Mutations in a minibinder directed at a bacterial pyridoxamine 5'-phosphate oxidase N-terminal domain-containing protein

Target sequence: MLHKMKAFLKEKDMCVLATCLGGKPHCSLMAYVTDDAGEVVYMTTLKDTQKYMNLKENPQVSLLIDNRERMDISRDRTCALTVSGSYFPPMDPQEKKSILSKISQKHSHLAQLVNDPRAEVLCIRIESFLLLEGALDAHFERVS

Starting binder, 88 residues: SSQQEVDQRKEQLFQMIALLSEFMERYPDELSPEEKQEFKDEMAVLERLYANVTASPESAREVRQQLEAAAALMERAKERIRRKRAAS

Predicted structure:
Amino acid sequence: MLHKMKAFLKEKDMCVLATCLGGKPHCSLMAYVTDDAGEVVYMTTLKDTQKYMNLKENPQVSLLIDNRERMDISRDRTCALTVSGSYFPPMDPQEKKSILSKISQKHSHLAQLVNDPRAEVLCIRIESFLLLEGALDAHFERVS
Amino acid sequence: SSQQEVDQRKEQLFQMIALLSEFMERYPDELSPEEKQEFKDEMAVLERLYANVTASPESAREVRQQLEAAAALMERAKERIRRKRAAS
């Protein structure tokens, strides 16, 4: 099951990022890439966004990925993956550059954002997955 | 703040550019050459807007209008693909 959840995460490229500060939730649509193991999610944002300000004080996040854009499946056969995890910053400027390069390679049309001097990198350590397949099938896995 | 507004608008444009690009990559054989060109033209418009975002109300209206235009472009393409699949 864990391999299937990681494969679904790696196949997709957009998610909803949920952050929360002071009991106030915030959702944003994010392009992402993963590490090779499917254990870390990488994103980029700009310094003065609500999500970045939230994460600096509360690193807990939730990600939602689904396949509802698939026009070849019915809605009762859609899948939704919820990822629970924690934000951490890159260790140093060299790691930041490496991650931005990964994002740019998968998302070639995002070069302006990746090269923006106000760009920041979000690293998210995955802690658990919840996969819903259709209306009735739910699967939960911890990462470790 | 005015920098917060600029950063948020830039991120909205970036998210829409990513959605348009992903749509073309996901359905490469179902978009006509004309539709692919429309998607590329819209992405170029959004890229120019990204470079020129300001905190002004005029910039805010321009960004909102182009985000709506990009969303409409994708919705028309989705509807045409659905009709084609239903007919086959």

All structures and effects described here were computed, and none was measured by experiment.

The Q15M mutation was predicted to stabilize binding. In the binder's first helix, Q15 had rested against target L29 and hydrogen-bonded to its backbone. Methionine gave up that bond but packed against M14, L29 and M30 of the target. These strand residues are all nonpolar, so broader hydrophobic contact probably outweighed the lost bond. The variant became the current lead.

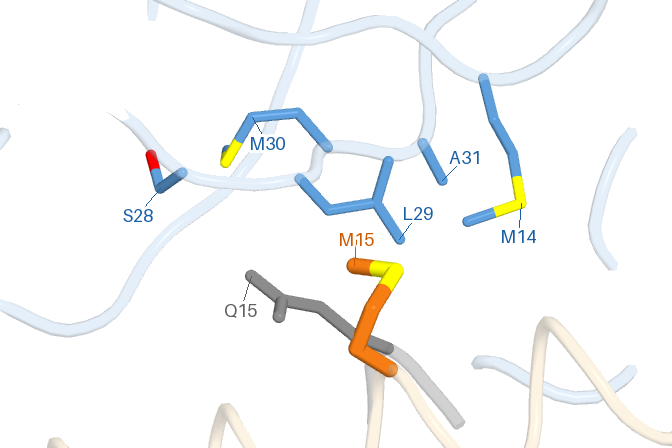
Q15M beside target M14, L29 and M30, with the old side chain in gray, the new one in orange and target residues in blue. Throughout, dashed lines are the polar contacts of just the one model drawn; only those that persist from model to model count as bonds in the text.

Modelling placed Q8E above the current lead. Q8, also in the first helix, had made no lasting contact with the target, whereas glutamate lay against target T49 and accepted a hydrogen bond from the backbone of Q50. A carboxylate is a good partner for a backbone NH group, which may explain the gain. E8 was carried forward.

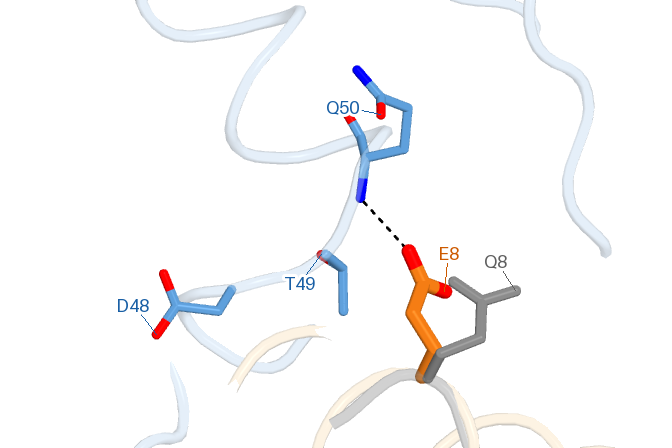
Q8E with target D48, T49 and Q50.

Against the current lead, E47Q was predicted to be an equally good binder. This residue of the second helix hydrogen-bonded to target Q112 through its own backbone, and glutamine preserved the bond. The side-chain charge seemed to matter little, and the mutation was not kept.

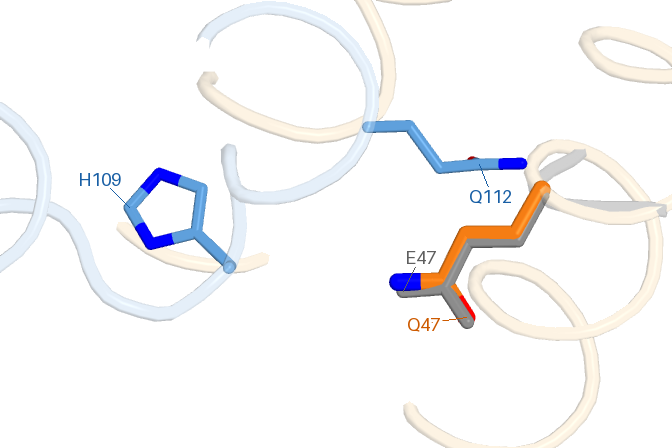
E47Q near target H109 and Q112.

The A18F mutation was neutral for predicted binding. In the first helix, alanine had touched only target M14, while the phenyl ring also reached D13, A31, H107, H109 and L110. A like-charge approach between binder E22 and target E69 disappeared as well. The contacts did not explain why so much added packing brought no gain, and the lead was unchanged.

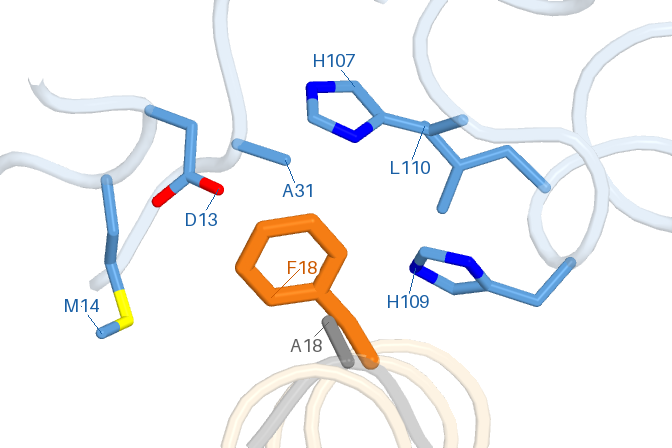
A18F among target D13, M14, A31, H107, H109 and L110.

With R26K in place, the modelled binder appeared to match the current lead. At the end of the first helix, arginine had lain against target E69 and R70. Lysine formed a salt bridge with E69 but came close to the target's positively charged K12, and binder F23 gained contact with target M71. Attraction and repulsion may have cancelled, and R26 stayed.

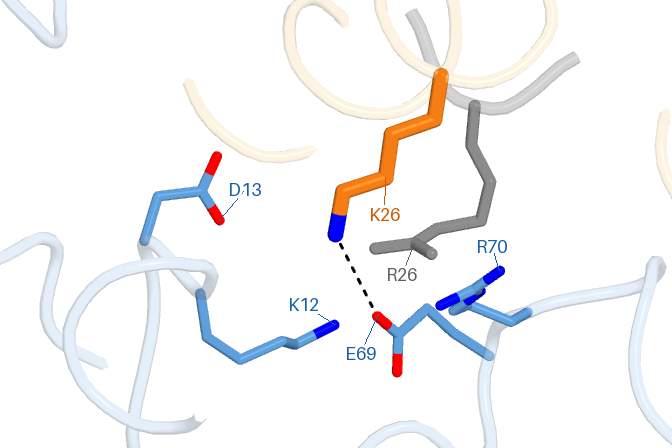
R26K with target K12, D13, E69 and R70.

Combining D7Y, E22K and R26K lowered the predicted affinity sharply. In the first helix, D7 had formed a salt bridge with target R118 and a hydrogen bond to the backbone of target D48. Tyrosine kept the surrounding packing and hydrogen-bonded to R118, but lost both original interactions. Nearby, binder Q3, Q4 and K10 lost packing on target R118, D48 and L46, respectively.

The other changes looked milder. Binder K22 paired with target D13 and hydrogen-bonded to H107, while binder K26 paired with target E69 but approached the like charge of R70. Since R26K alone had been neutral, disruption around position 7 was a plausible cause, although this variant did not isolate it. All three mutations were set aside.

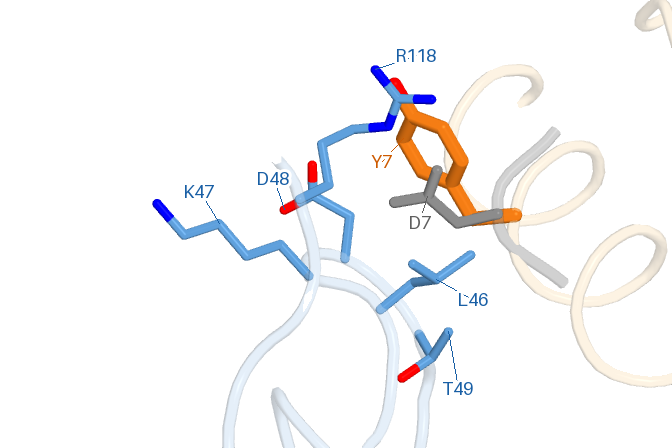
D7Y with target L46, D48 and R118.

Together, I17V, A18F and E22K were predicted to stabilize binding. Position 17 only grazed target H109, whether as isoleucine or valine. F18 again spread across target D13, M14, A31, H107 and L110. Binder E22 had sat near two acidic target residues, D13 and E69, and lysine replaced that repulsion with a salt bridge to D13 and a hydrogen bond to H107.

The charge reversal made chemical sense, and A18F alone had brought no gain, but the improvement could be assigned only to the three mutations as a set. All were carried forward. The presence of K22 in this variant also strengthened the suspicion that D7Y had caused the preceding loss.

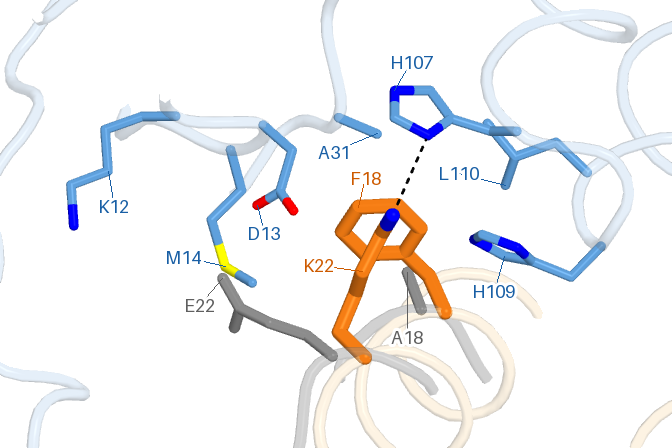
A18F and E22K with target D13, M14, A31, H107 and L110.

The variant bearing E25D, S32T and E47Q was computed to be level with the current lead. Neither position 25 in the first helix nor position 32 in the following loop engaged the target consistently, before or after mutation, and Q47 retained the backbone bond to target Q112. Binder F18 and K22 lost packing on target D13 at no apparent cost. None of the mutations was adopted.

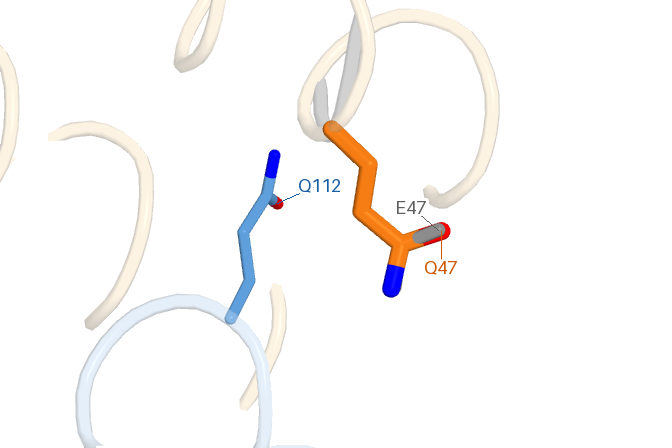
E47Q beside target Q112.

Compared with the current lead, the S21G and E47Q double variant was expected to bind equally well. Serine in the first helix had packed against target H109, which glycine scarcely reached, but binder E25 gained a hydrogen bond to that histidine and may have compensated. Position 47 kept its backbone bond to target Q112. The lead stayed as it was.

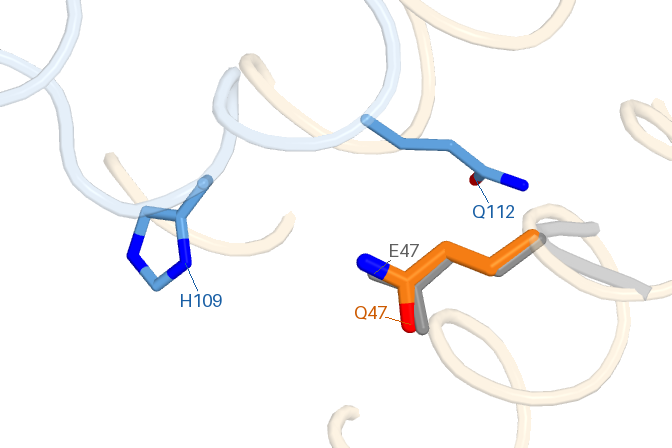
E47Q near target H109 and Q112.

The D7Q mutation hurt predicted binding. Glutamine still packed against target L46 and R118, but lost the salt bridge to R118 and the bond to the D48 backbone. Binder Q4 also lost contact with target D48, although binder E11 regained contact with target T49. Removing the charge ended the repulsion from D48, yet that relief was apparently worth less than the aspartate's polar interactions. Tyrosine had forfeited the same two, suggesting that a short acidic side chain suited this site. D7 was retained.

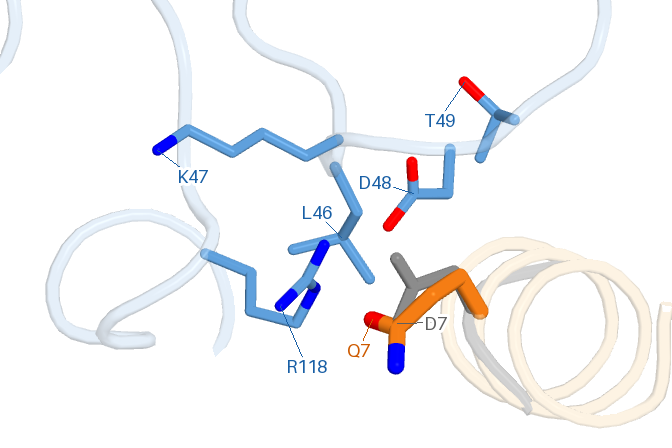
D7Q with target L46, D48 and R118.

With A60V, the binder appeared in the model to match the current lead. Neither alanine nor valine at this position in the third helix made steady contact with the target, so the added bulk had no evident partner. The mutation was dropped.

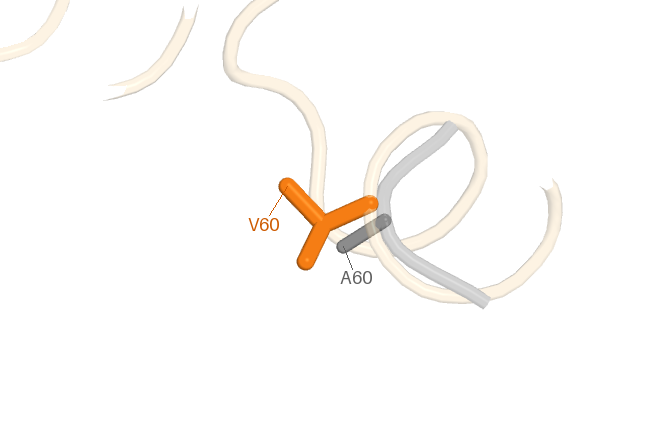
A60V, with no target residue close enough to be drawn.

R85I neither raised nor lowered the predicted affinity. Near the end of the third helix, arginine had hydrogen-bonded to the backbone of target M71, and isoleucine packed against that methionine instead. A polar contact seemed to have been exchanged for a nonpolar one of similar value, and R85 remained.

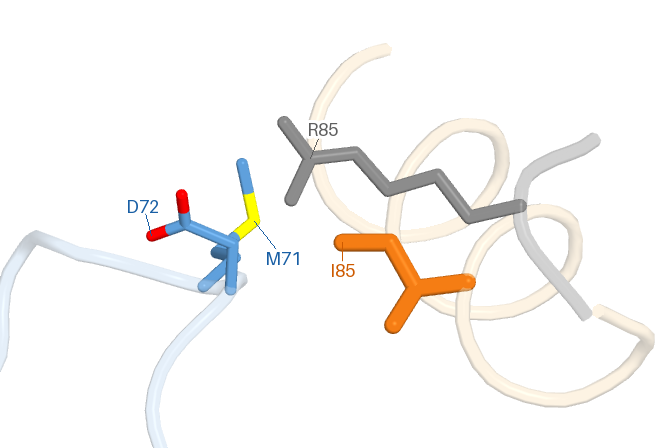
R85I with target M71 and D72.

The pairing of E5L and F14A was predicted to be stabilizing for binding. Both positions lay in the first helix, and position 5 had no persistent target contact with either side chain. F14 had packed against target H109, L110, Q112 and L113, of which alanine retained only L113. Binder Y50 gained a hydrogen bond to the backbone of target Q112, while binder F18 lost contact with target D13.

Losing so much packing would ordinarily be costly. One possibility was that F14 and F18, a helical turn apart and both touching target L110, had crowded the same surface, and that removing one ring let the helices settle. An indirect effect of E5L could not be excluded, because neither mutation was tested alone. Both entered the lead.

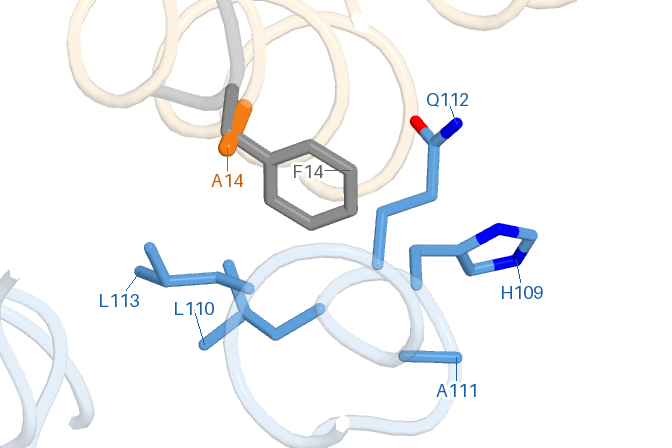
F14A with target H109, L110, Q112 and L113.

Modelling put the combination of M15F and E47V level with the current lead. F15 kept the methionine's contacts with target L29 and M30 and added M14 and A31. V47 still touched target Q112 but lost the backbone hydrogen bond. Elsewhere, binder E11 and F18 gained packing, while binder A14 and L19 lost some. Gains and losses may have balanced, and neither mutation was kept.

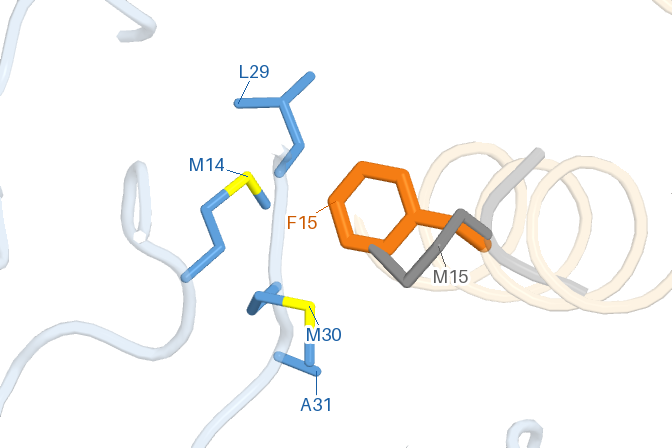
M15F beside target M14, L29, M30 and A31.

The E42Q variant was predicted to be as good a binder as the current lead. This position in the second helix had no regular contact with the target as either acid or amide, which was consistent with its charge making little difference. E42 stayed.

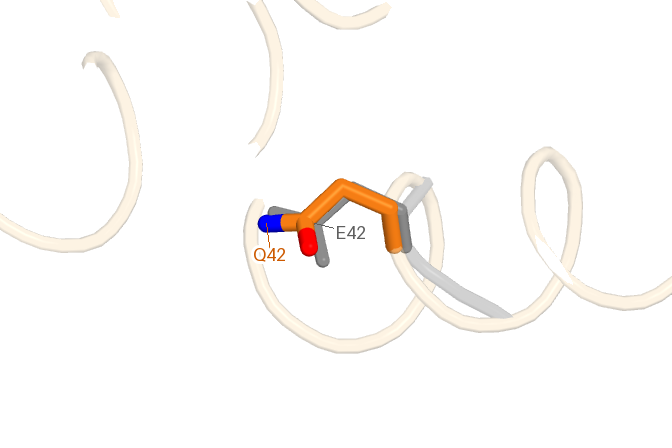
E42Q, with no target residue within drawing range.

The A51T mutation was neutral for computed binding. Alanine and threonine alike only brushed target Q112 from the second helix. A new contact between binder E11 and target L113 brought no clear benefit, and the lead did not change.

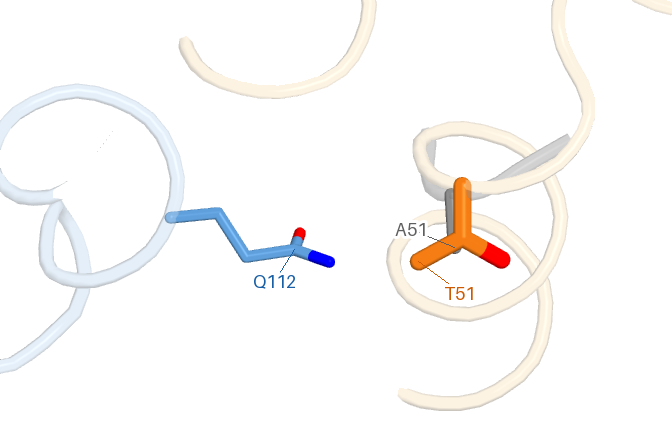
A51T near target Q112.

With S21G alone, the binder was expected to match the current lead. As before, glycine surrendered most of the contact with target H109, and binder E25 formed a hydrogen bond to the histidine. The serine side chain therefore seemed dispensable, but its removal offered no advantage and S21 was retained.

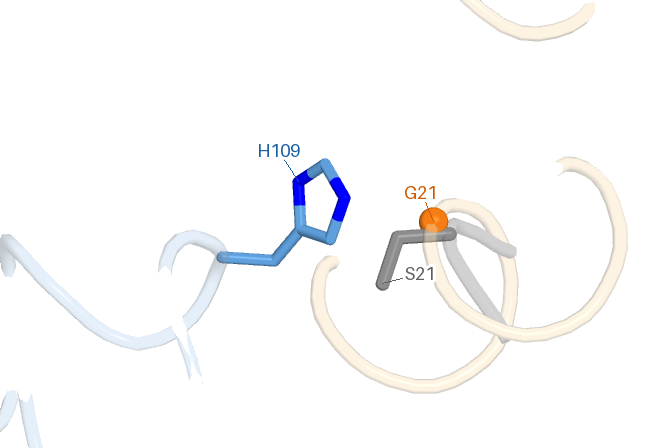
S21G beside target H109.

Introducing M43K, E47Q and A51K into the second helix left the predicted affinity about the same. M43 had packed against target H109, whereas lysine made only marginal contact. Q47 preserved both the packing and the backbone bond at target Q112, which position 51 continued merely to graze. Binder S21 and E25 gained hydrogen bonds to target H109, perhaps offsetting the loss of the methionine, and binder K22 lost packing on target D13. These mutations were not adopted.

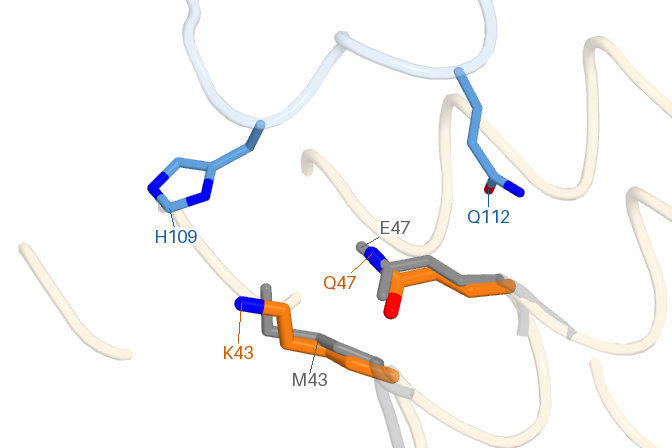
E47Q and M43K with target H109 and Q112.

The best design overall was thus the lead established by E5L and F14A, which also carried Q8E, Q15M, I17V, A18F and E22K. It was predicted to bind far better than the starting design, and its interface was modelled with confidence.

Final binder: SSQQLVDERKEQLAMMVFLLSKFMERYPDELSPEEKQEFKDEMAVLERLYANVTASPESAREVRQQLEAAAALMERAKERIRRKRAAS

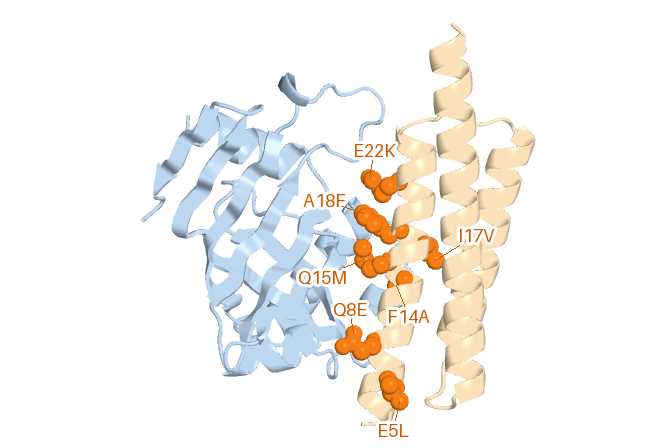
The final complex, with the target in pale blue, the binder in pale orange and the side chains that differ from the start as orange spheres.

The predictions favored an interface carried mainly by the binder's first helix, with polar anchors at one end. These were aspartate at position 7, engaging target R118 and the D48 backbone, and glutamate at position 8, engaging the Q50 backbone. Binder K10 and E11 supplied salt bridges to target D116 and K51, though neither was varied. Further along, a nonpolar residue at position 15 suited target L29 and M30. A ring at 18 against target M14, A31, H107 and L110, a positive charge at 22 opposite target D13, and a small residue at 14 were each favored only as part of a combination.

Supporting contacts came from binder M43, E47 and Y50 around target H109, Q112 and D116, and from binder Y27 and the third helix around target M71. The substitutions tried at binder positions 21, 26, 43, 47, 51 and 85 made little predicted difference. The predictions argued most clearly against losing the aspartate at position 7, and more tentatively against an acid at 22 or bulky rings at both 14 and 18.